Engineer: The target is a SirA family protein from Tistrella: MQAGTTGAGEPQSPGNFQAPGNPQAPANPQAPGNPDGPVALVVDAEGLVCPWPVLKARKALNTLAAGAVIEVIATDPASYIDIPAFCDTGGHVLLDQRRDGPRFVYRVRKGAGD

The starting antibody Fv, numbered sequentially along each chain, is: VH: QVQLQESGPGLVKPSETLSLTCTVSGFSISGNAWHWVRQAPGKGLEWLGVIGHGTPDYYNTPFTSRLTISVDTSKNQFSLKLSSVTAADTAVYYCARLYYFAFDHWGQGTLVTVSS VL: EIVLTQSPDFQSVTPKEKVTITCRASQSVDEFLHWYQQKPDQSPKLLIKHASTLESGIPSRFSGSGSGTDFTLTINSLEAEDAATYYCQQQFSRPATFGQGTKLEIK

Backbone model:
Amino acid sequence: MQAGTTGAGEPQSPGNFQAPGNPQAPANPQAPGNPDGPVALVVDAEGLVCPWPVLKARKALNTLAAGAVIEVIATDPASYIDIPAFCDTGGHVLLDQRRDGPRFVYRVRKGAGD
Amino acid sequence: QVQLQESGPGLVKPSETLSLTCTVSGFSISGNAWHWVRQAPGKGLEWLGVIGHGTPDYYNTPFTSRLTISVDTSKNQFSLKLSSVTAADTAVYYCARLYYFAFDHWGQGTLVTVSS
Amino acid sequence: EIVLTQSPDFQSVTPKEKVTITCRASQSVDEFLHWYQQKPDQSPKLLIKHASTLESGIPSRFSGSGSGTDFTLTINSLEAEDAATYYCQQQFSRPATFGQGTKLEIK
């Protein structure tokens, strides 16, 4: 599944996908490995409390092929423990975990299982 | 292997502060969510509150004015203080680790009796 | 807060029989419903996590099922050592809550 484009009206090359304010990224069948590389989907969990950041991340990964990377944005501090545990339990790779002001940002690569 | 052990006085006088410590071994206290649960004699389990990595503590509603949970990372411990205790606070107190929404490790429990 | 109601409160059972314990949540807890075993004077022990996943080291005669509001713990071919009190617990919404418990005794 090819994730979105950065511009209106024309196909984007692989590495140029993005929509302002609501990013659309293609599914990446390759296992990108780089936490700074393209993301297939941005999961907005701002303002949601446990367990919703994990539930939304799980739902997003279920729509993507193994190796695809999502970005999860949350504000509930519980996510800082819950997202890594979700990755460990689900066989996904936590590529990045950082705080950005009032937000927590995670990059997760879908594992080969399920 | 993760092990949790509660310690503290087994007898506390009414109106005083109940103070317990949970010592964690086999795992770092950082990066986990740590809970207190109690069980009055012959009764069921009651969740008290949580403290986690870099997060504010959160207490069950009846305890918000009396309960403090804290962490000492240098000793790999977390602690509970419950102020203004009454006989209703007599219980076995458990510390527990929450991992992916389940309590996978529990301490042995310690009975605290509130009595004059 | 989410109320968990177990049934039955108490059951006297014969070894080798199948035992079923239910837990009903007052609102959906998705899969975040867990089962614990507590023997007299012991701490709770996790048996089943996320409705149906058997915790490591727990005998395969234990199983769990359900999602949303209706959950079941099953013990196939009860052993004498299974005499205990069983609790369901949800971690979907704070505060975490437990069912009132189901006590199993051996006849």

Analyst: All structures and binding outcomes here are computed, not measured.

Engineer: The first step is heavy-chain A33→V in CDR-H1, where alanine just grazes target I81. With this mutation, how would the binder fare against the start?

Analyst: Likely worse, so the start remains the parent. No reliable pose emerges, though one possibility is that branched valine needs more room than this spot offers.

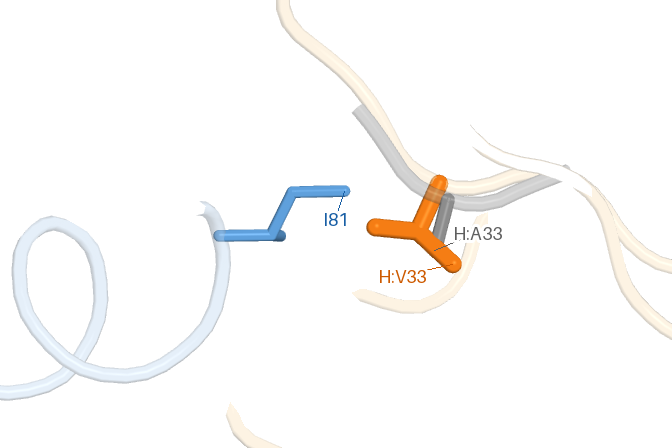
Heavy-chain A33→V overlaid on the parent's pose, with the old side chain gray, the new one orange and target I81 blue. Throughout, dashed lines are the polar contacts of just the one model drawn; only those that persist from model to model count as bonds in the text.

Engineer: In CDR-H2, heavy-chain P56 rests on target P77. Can P56→F be regarded as beneficial?

Analyst: Yes, the predicted benefit is large, and this becomes the parent. The pose shifts, and phenylalanine covers target P77, A78 and I81. Its broad ring probably buries nonpolar surface that proline cannot reach.

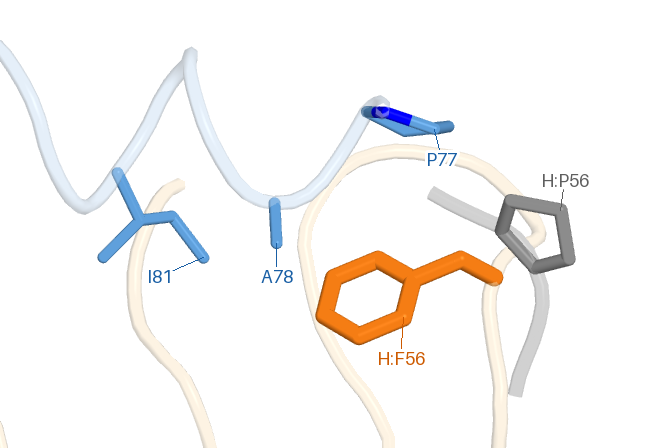
Heavy-chain P56→F with target P77, A78 and I81.

Engineer: Next door, heavy-chain T55 has no stable contact in this parent. Should T55→I be considered a gain-of-binding variant?

Analyst: Yes, it is predicted to gain binding and is carried forward. In an adjusted pose, isoleucine lies against target P77, Y80 and I81, apparently extending the hydrophobic contact begun by heavy-chain F56.

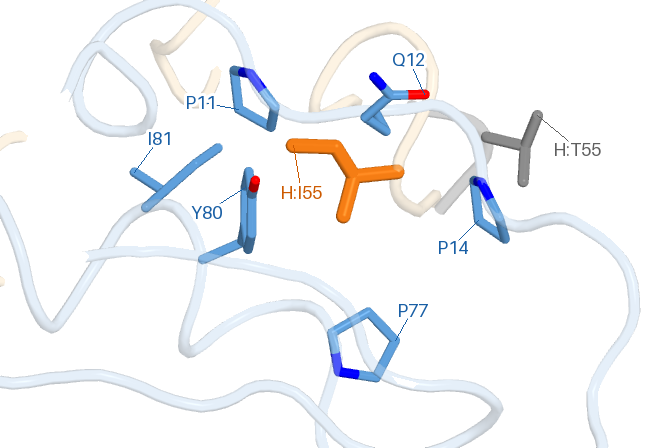
Heavy-chain T55→I with target P77, Y80 and I81, the earlier binder overlaid on the new pose.

Engineer: Light-chain F92, in CDR-L3, touches target P51 and W52. Is F92→Y better, worse or the same as the parent?

Analyst: About the same in the predictions, so the parent stays. The binder moves, and tyrosine keeps target P51 but not W52. The added hydroxyl seems to bring no net advantage.

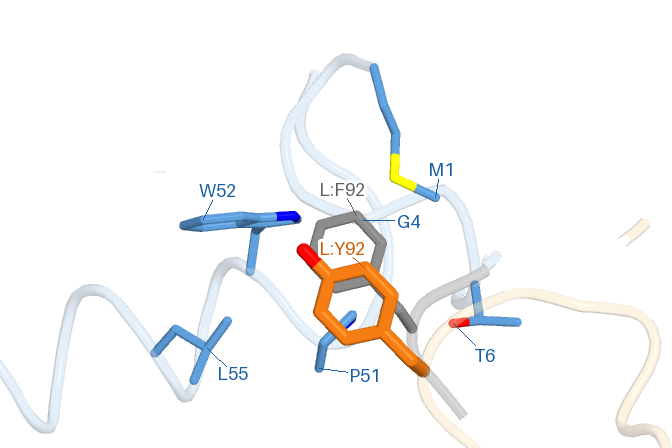
Light-chain F92→Y with target residues including P51, W52 and L55.

Engineer: In the same loop, light-chain R94 forms a salt bridge with target D76. How would a binder carrying R94→H fare?

Analyst: Likely far worse than the parent, so arginine stays. The pose changes and histidine finds no lasting contact. Shorter and mostly uncharged, it is presumably a poor partner for the aspartate.

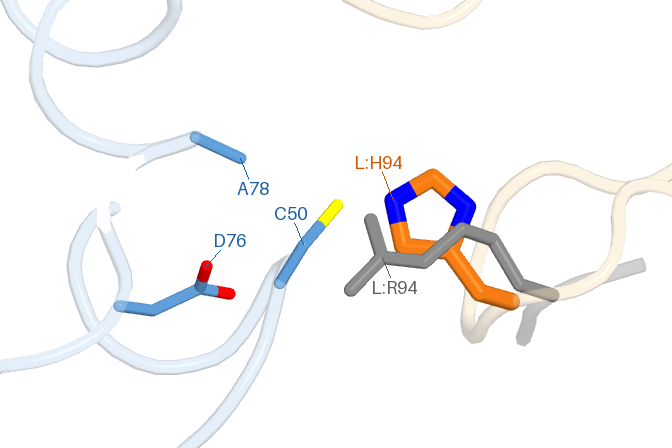
Light-chain R94→H with target C50, D76 and A78.

Engineer: Heavy-chain F101, in CDR-H3, sits against target C50, P51, V54 and D82. Does F101→R help engagement?

Analyst: No, it is predicted to be highly detrimental and is dropped. There is no trustworthy pose to inspect. Despite nearby target D82, putting a charge on this largely nonpolar patch may be costly.

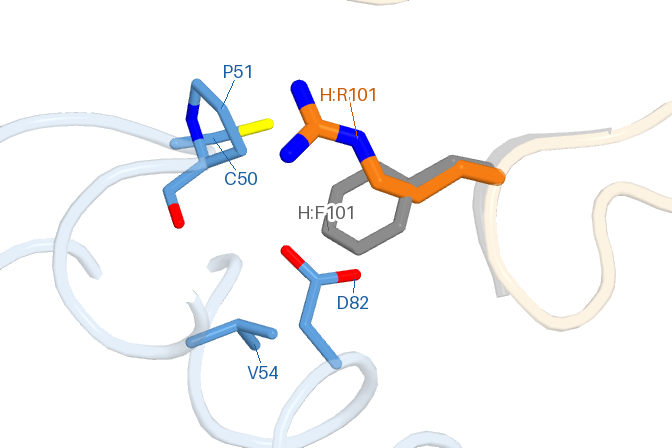
Heavy-chain F101→R overlaid on the parent's pose, with target C50, P51, V54 and D82.

Engineer: Heavy-chain S30, in CDR-H1, makes no consistent target contact. Does S30→A gain binding?

Analyst: No, the computed effect is roughly neutral, and serine stays. The pose shifts, but alanine also lacks a steady partner, suggesting that the hydroxyl contributes little.

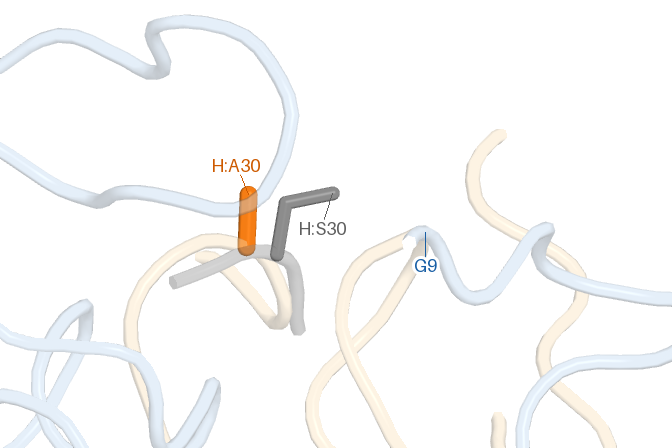
Heavy-chain S30→A with target G9.

Engineer: Heavy-chain F56 covers target P77, A78 and I81. Is F56→N better, worse or the same?

Analyst: Far worse by prediction, so phenylalanine remains. Asparagine holds no stable contact in the altered pose. Heavy-chain I55 picks up target A78 but loses Y80, heavy-chain A33 leaves target I81, and light-chain R94 loses its bridge to target D76. Both proline and asparagine trail phenylalanine, suggesting that a large nonpolar group here helps seat the whole binder.

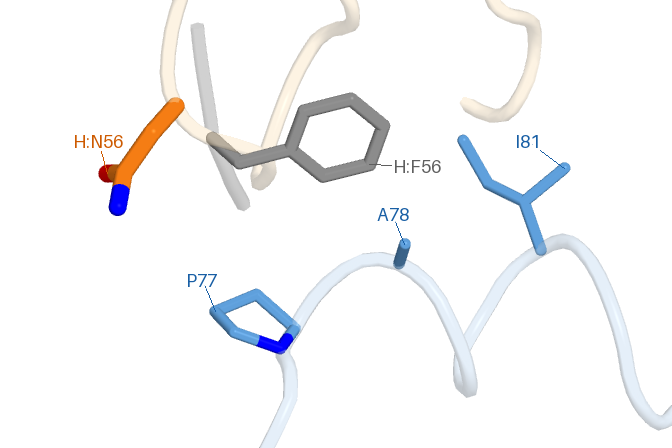
Heavy-chain F56→N with target P77, A78 and I81.

Engineer: Heavy-chain G31, in CDR-H1, lightly brushes target G9 and I81. Were the binder to carry G31→L, how would it compare?

Analyst: Likely worse, and the parent is unchanged. The binder repositions, with leucine settling on nothing. The contacts say little about why, though the loop may need glycine's small size or backbone freedom.

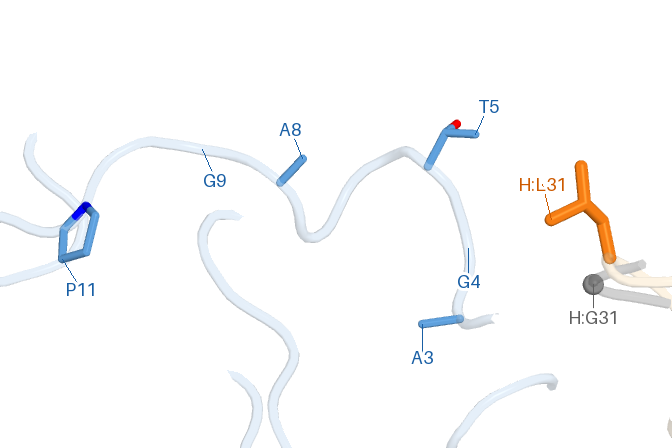
Heavy-chain G31→L with target residues including A8, G9 and P11.

Engineer: In CDR-H3, heavy-chain Y99 leans on target A85 and hydrogen-bonds to D88. Can Y99→V be regarded as beneficial?

Analyst: No, it is modelled as detrimental and is set aside. Valine keeps neither contact, probably because it is short and has no side-chain donor. As the pose moves, heavy-chain F101 loses target V54, light-chain F32 loses target P51, and light-chain F92 trades target W52 for L55.

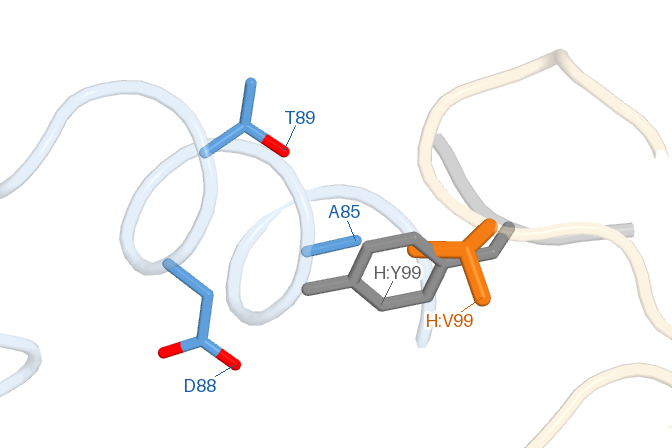
Heavy-chain Y99→V with target A85, D88 and T89.

Engineer: Light-chain D30, in CDR-L1, has a salt bridge to target R58. Should D30→I count as a gain-of-binding mutation?

Analyst: Yes, it is expected to gain binding, and it joins the parent. Isoleucine meets target W52 in a shifted pose, while heavy-chain F101 loses target C50. Covering the tryptophan plausibly outweighs the lost charge pair, especially as light-chain E31 still pairs with target R58.

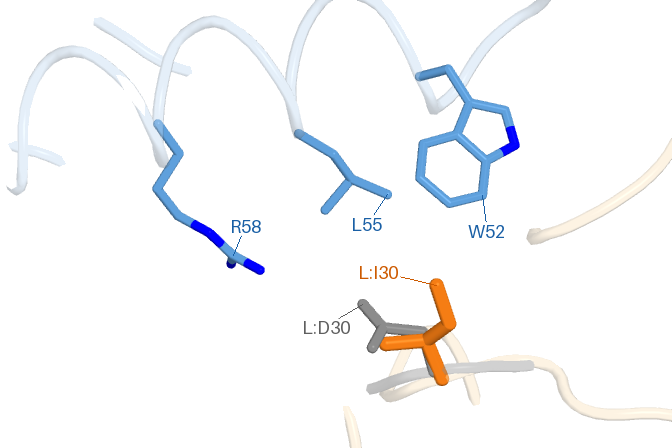
Light-chain D30→I with target W52, L55 and R58.

Engineer: Heavy-chain F101 now contacts target P51, V54 and D82. Is F101→W better, worse or the same as this parent?

Analyst: Far worse in predicted binding, so it is not kept. Tryptophan retains those partners and adds target C50, but the pose changes and heavy-chain Y100 loses target V54. The contacts hardly explain so large a drop. With arginine also faring badly, the site may need phenylalanine's particular size and nonpolar character.

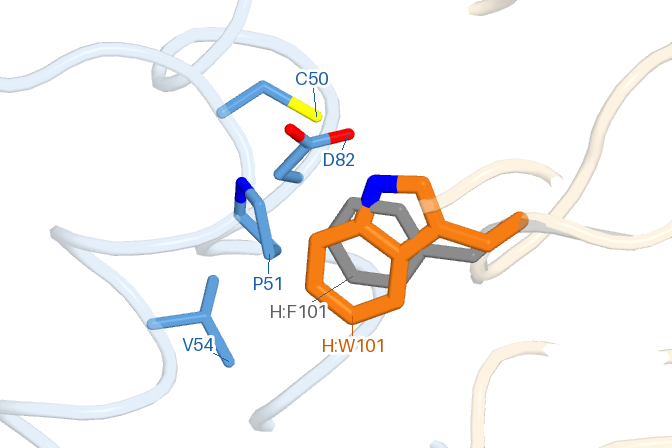
Heavy-chain F101→W with target C50, P51, V54 and D82.

Engineer: Light-chain F92 still rests on target P51 and W52. How would the binder fare with F92→L?

Analyst: Likely on par with the parent, which stays. Leucine reaches both residues despite a change of pose. Taken with the tyrosine result, this suggests that a sizeable hydrophobic group suffices, aromatic or not.

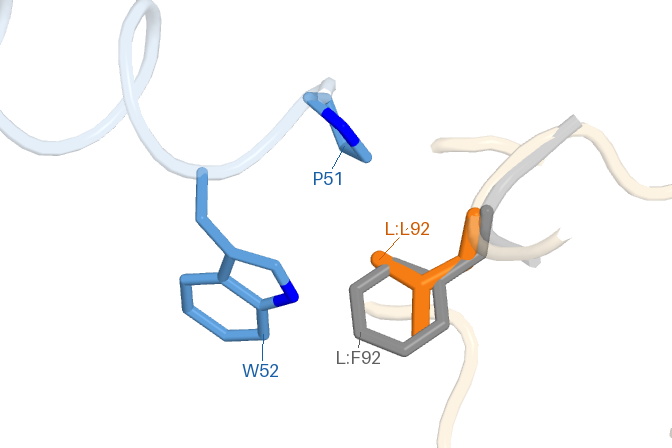
Light-chain F92→L with target P51 and W52.

Engineer: Heavy-chain Y100, in CDR-H3, nestles against target V54, A85, F86 and T89. Is Y100→K beneficial for engagement?

Analyst: No, the predicted harm is large, and tyrosine stays. The variant cannot be placed with confidence. A flexible, charged lysine is probably a poor substitute for a ring on this mostly hydrophobic helical surface.

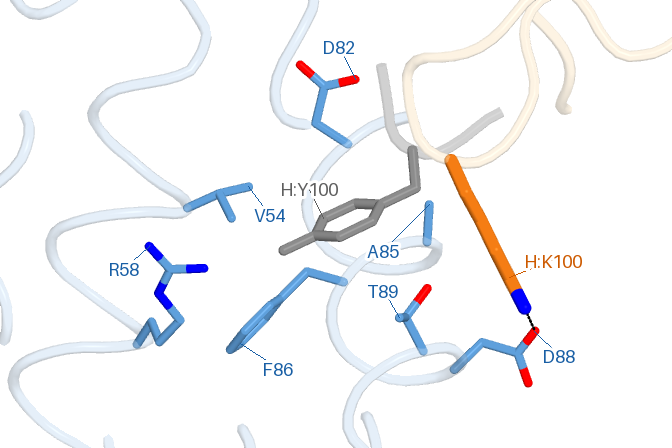
Heavy-chain Y100→K overlaid on the parent's pose, with target residues including V54, A85, F86 and T89.

Engineer: Heavy-chain Y99 retains its contact with target A85 and its hydrogen bond to D88. Is Y99→W a gain-of-binding variant?

Analyst: No, computed binding is about neutral, so the parent stands. In a shifted pose, tryptophan touches target P84, A85 and D88 and hydrogen-bonds to D88. Unlike valine, both aromatics offer reach and a donor, which may be what matters. Light-chain R94 also loses its bridge to target D76, so that bridge alone may not explain the histidine result.

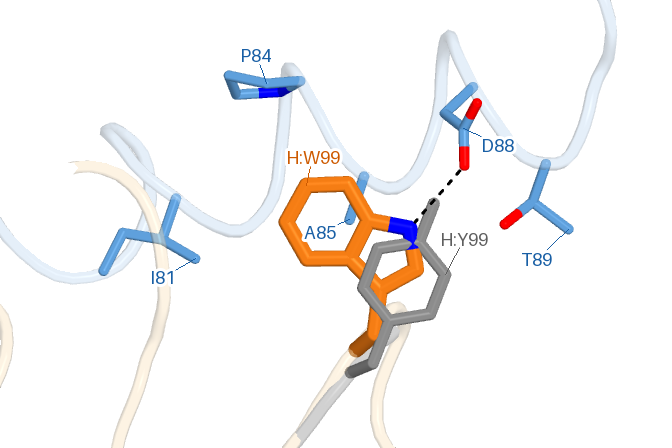
Heavy-chain Y99→W with target residues including P84, A85 and D88.

Engineer: Which design comes out best overall?

Analyst: The one with heavy-chain P56→F + heavy-chain T55→I + light-chain D30→I. It is predicted to bind far better than the start, with a confidently modelled interface. Its sequence is: VH: QVQLQESGPGLVKPSETLSLTCTVSGFSISGNAWHWVRQAPGKGLEWLGVIGHGIFDYYNTPFTSRLTISVDTSKNQFSLKLSSVTAADTAVYYCARLYYFAFDHWGQGTLVTVSS VL: EIVLTQSPDFQSVTPKEKVTITCRASQSVIEFLHWYQQKPDQSPKLLIKHASTLESGIPSRFSGSGSGTDFTLTINSLEAEDAATYYCQQQFSRPATFGQGTKLEIK

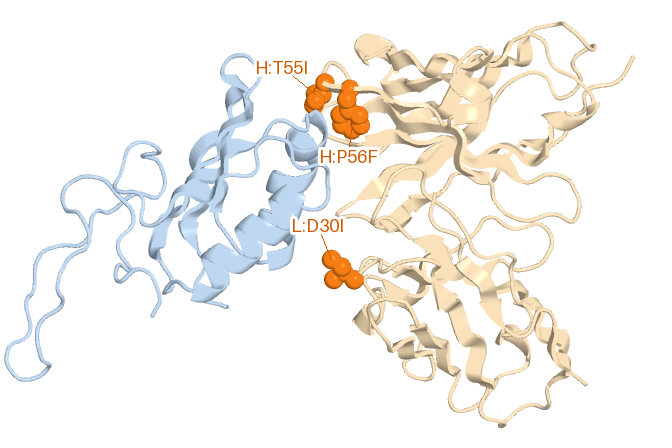
The whole final complex, with the target pale blue, the binder pale orange and side chains that differ from the start as orange spheres.

Engineer: What does this target want from a binder?

Analyst: The predictions favor well-fitted hydrophobic coverage. Heavy-chain I55 and F56 supply bulky nonpolar groups for target P77, A78, Y80 and I81. Heavy-chain Y100 and F101 place rings around target V54, reaching F86 and P51 respectively. Light-chain I30, F32 and F92 cover target P51, W52 and L55, with leucine or tyrosine also tolerated at light-chain position 92.

Polar contacts complete the modelled site. Heavy-chain position 99 favors an aromatic hydrogen-bond donor for target D88, and light-chain position 94 favors arginine near target D76. Light-chain E31 pairs with target R58, and the heavy-chain G54 backbone hydrogen-bonds to target R99, though no step tests either.

The predictions argue against positive charges at heavy-chain positions 100 and 101, tryptophan at 101, a small polar residue at 56, valine at 99 and extra bulk at 31 or 33, as well as histidine at light-chain position 94.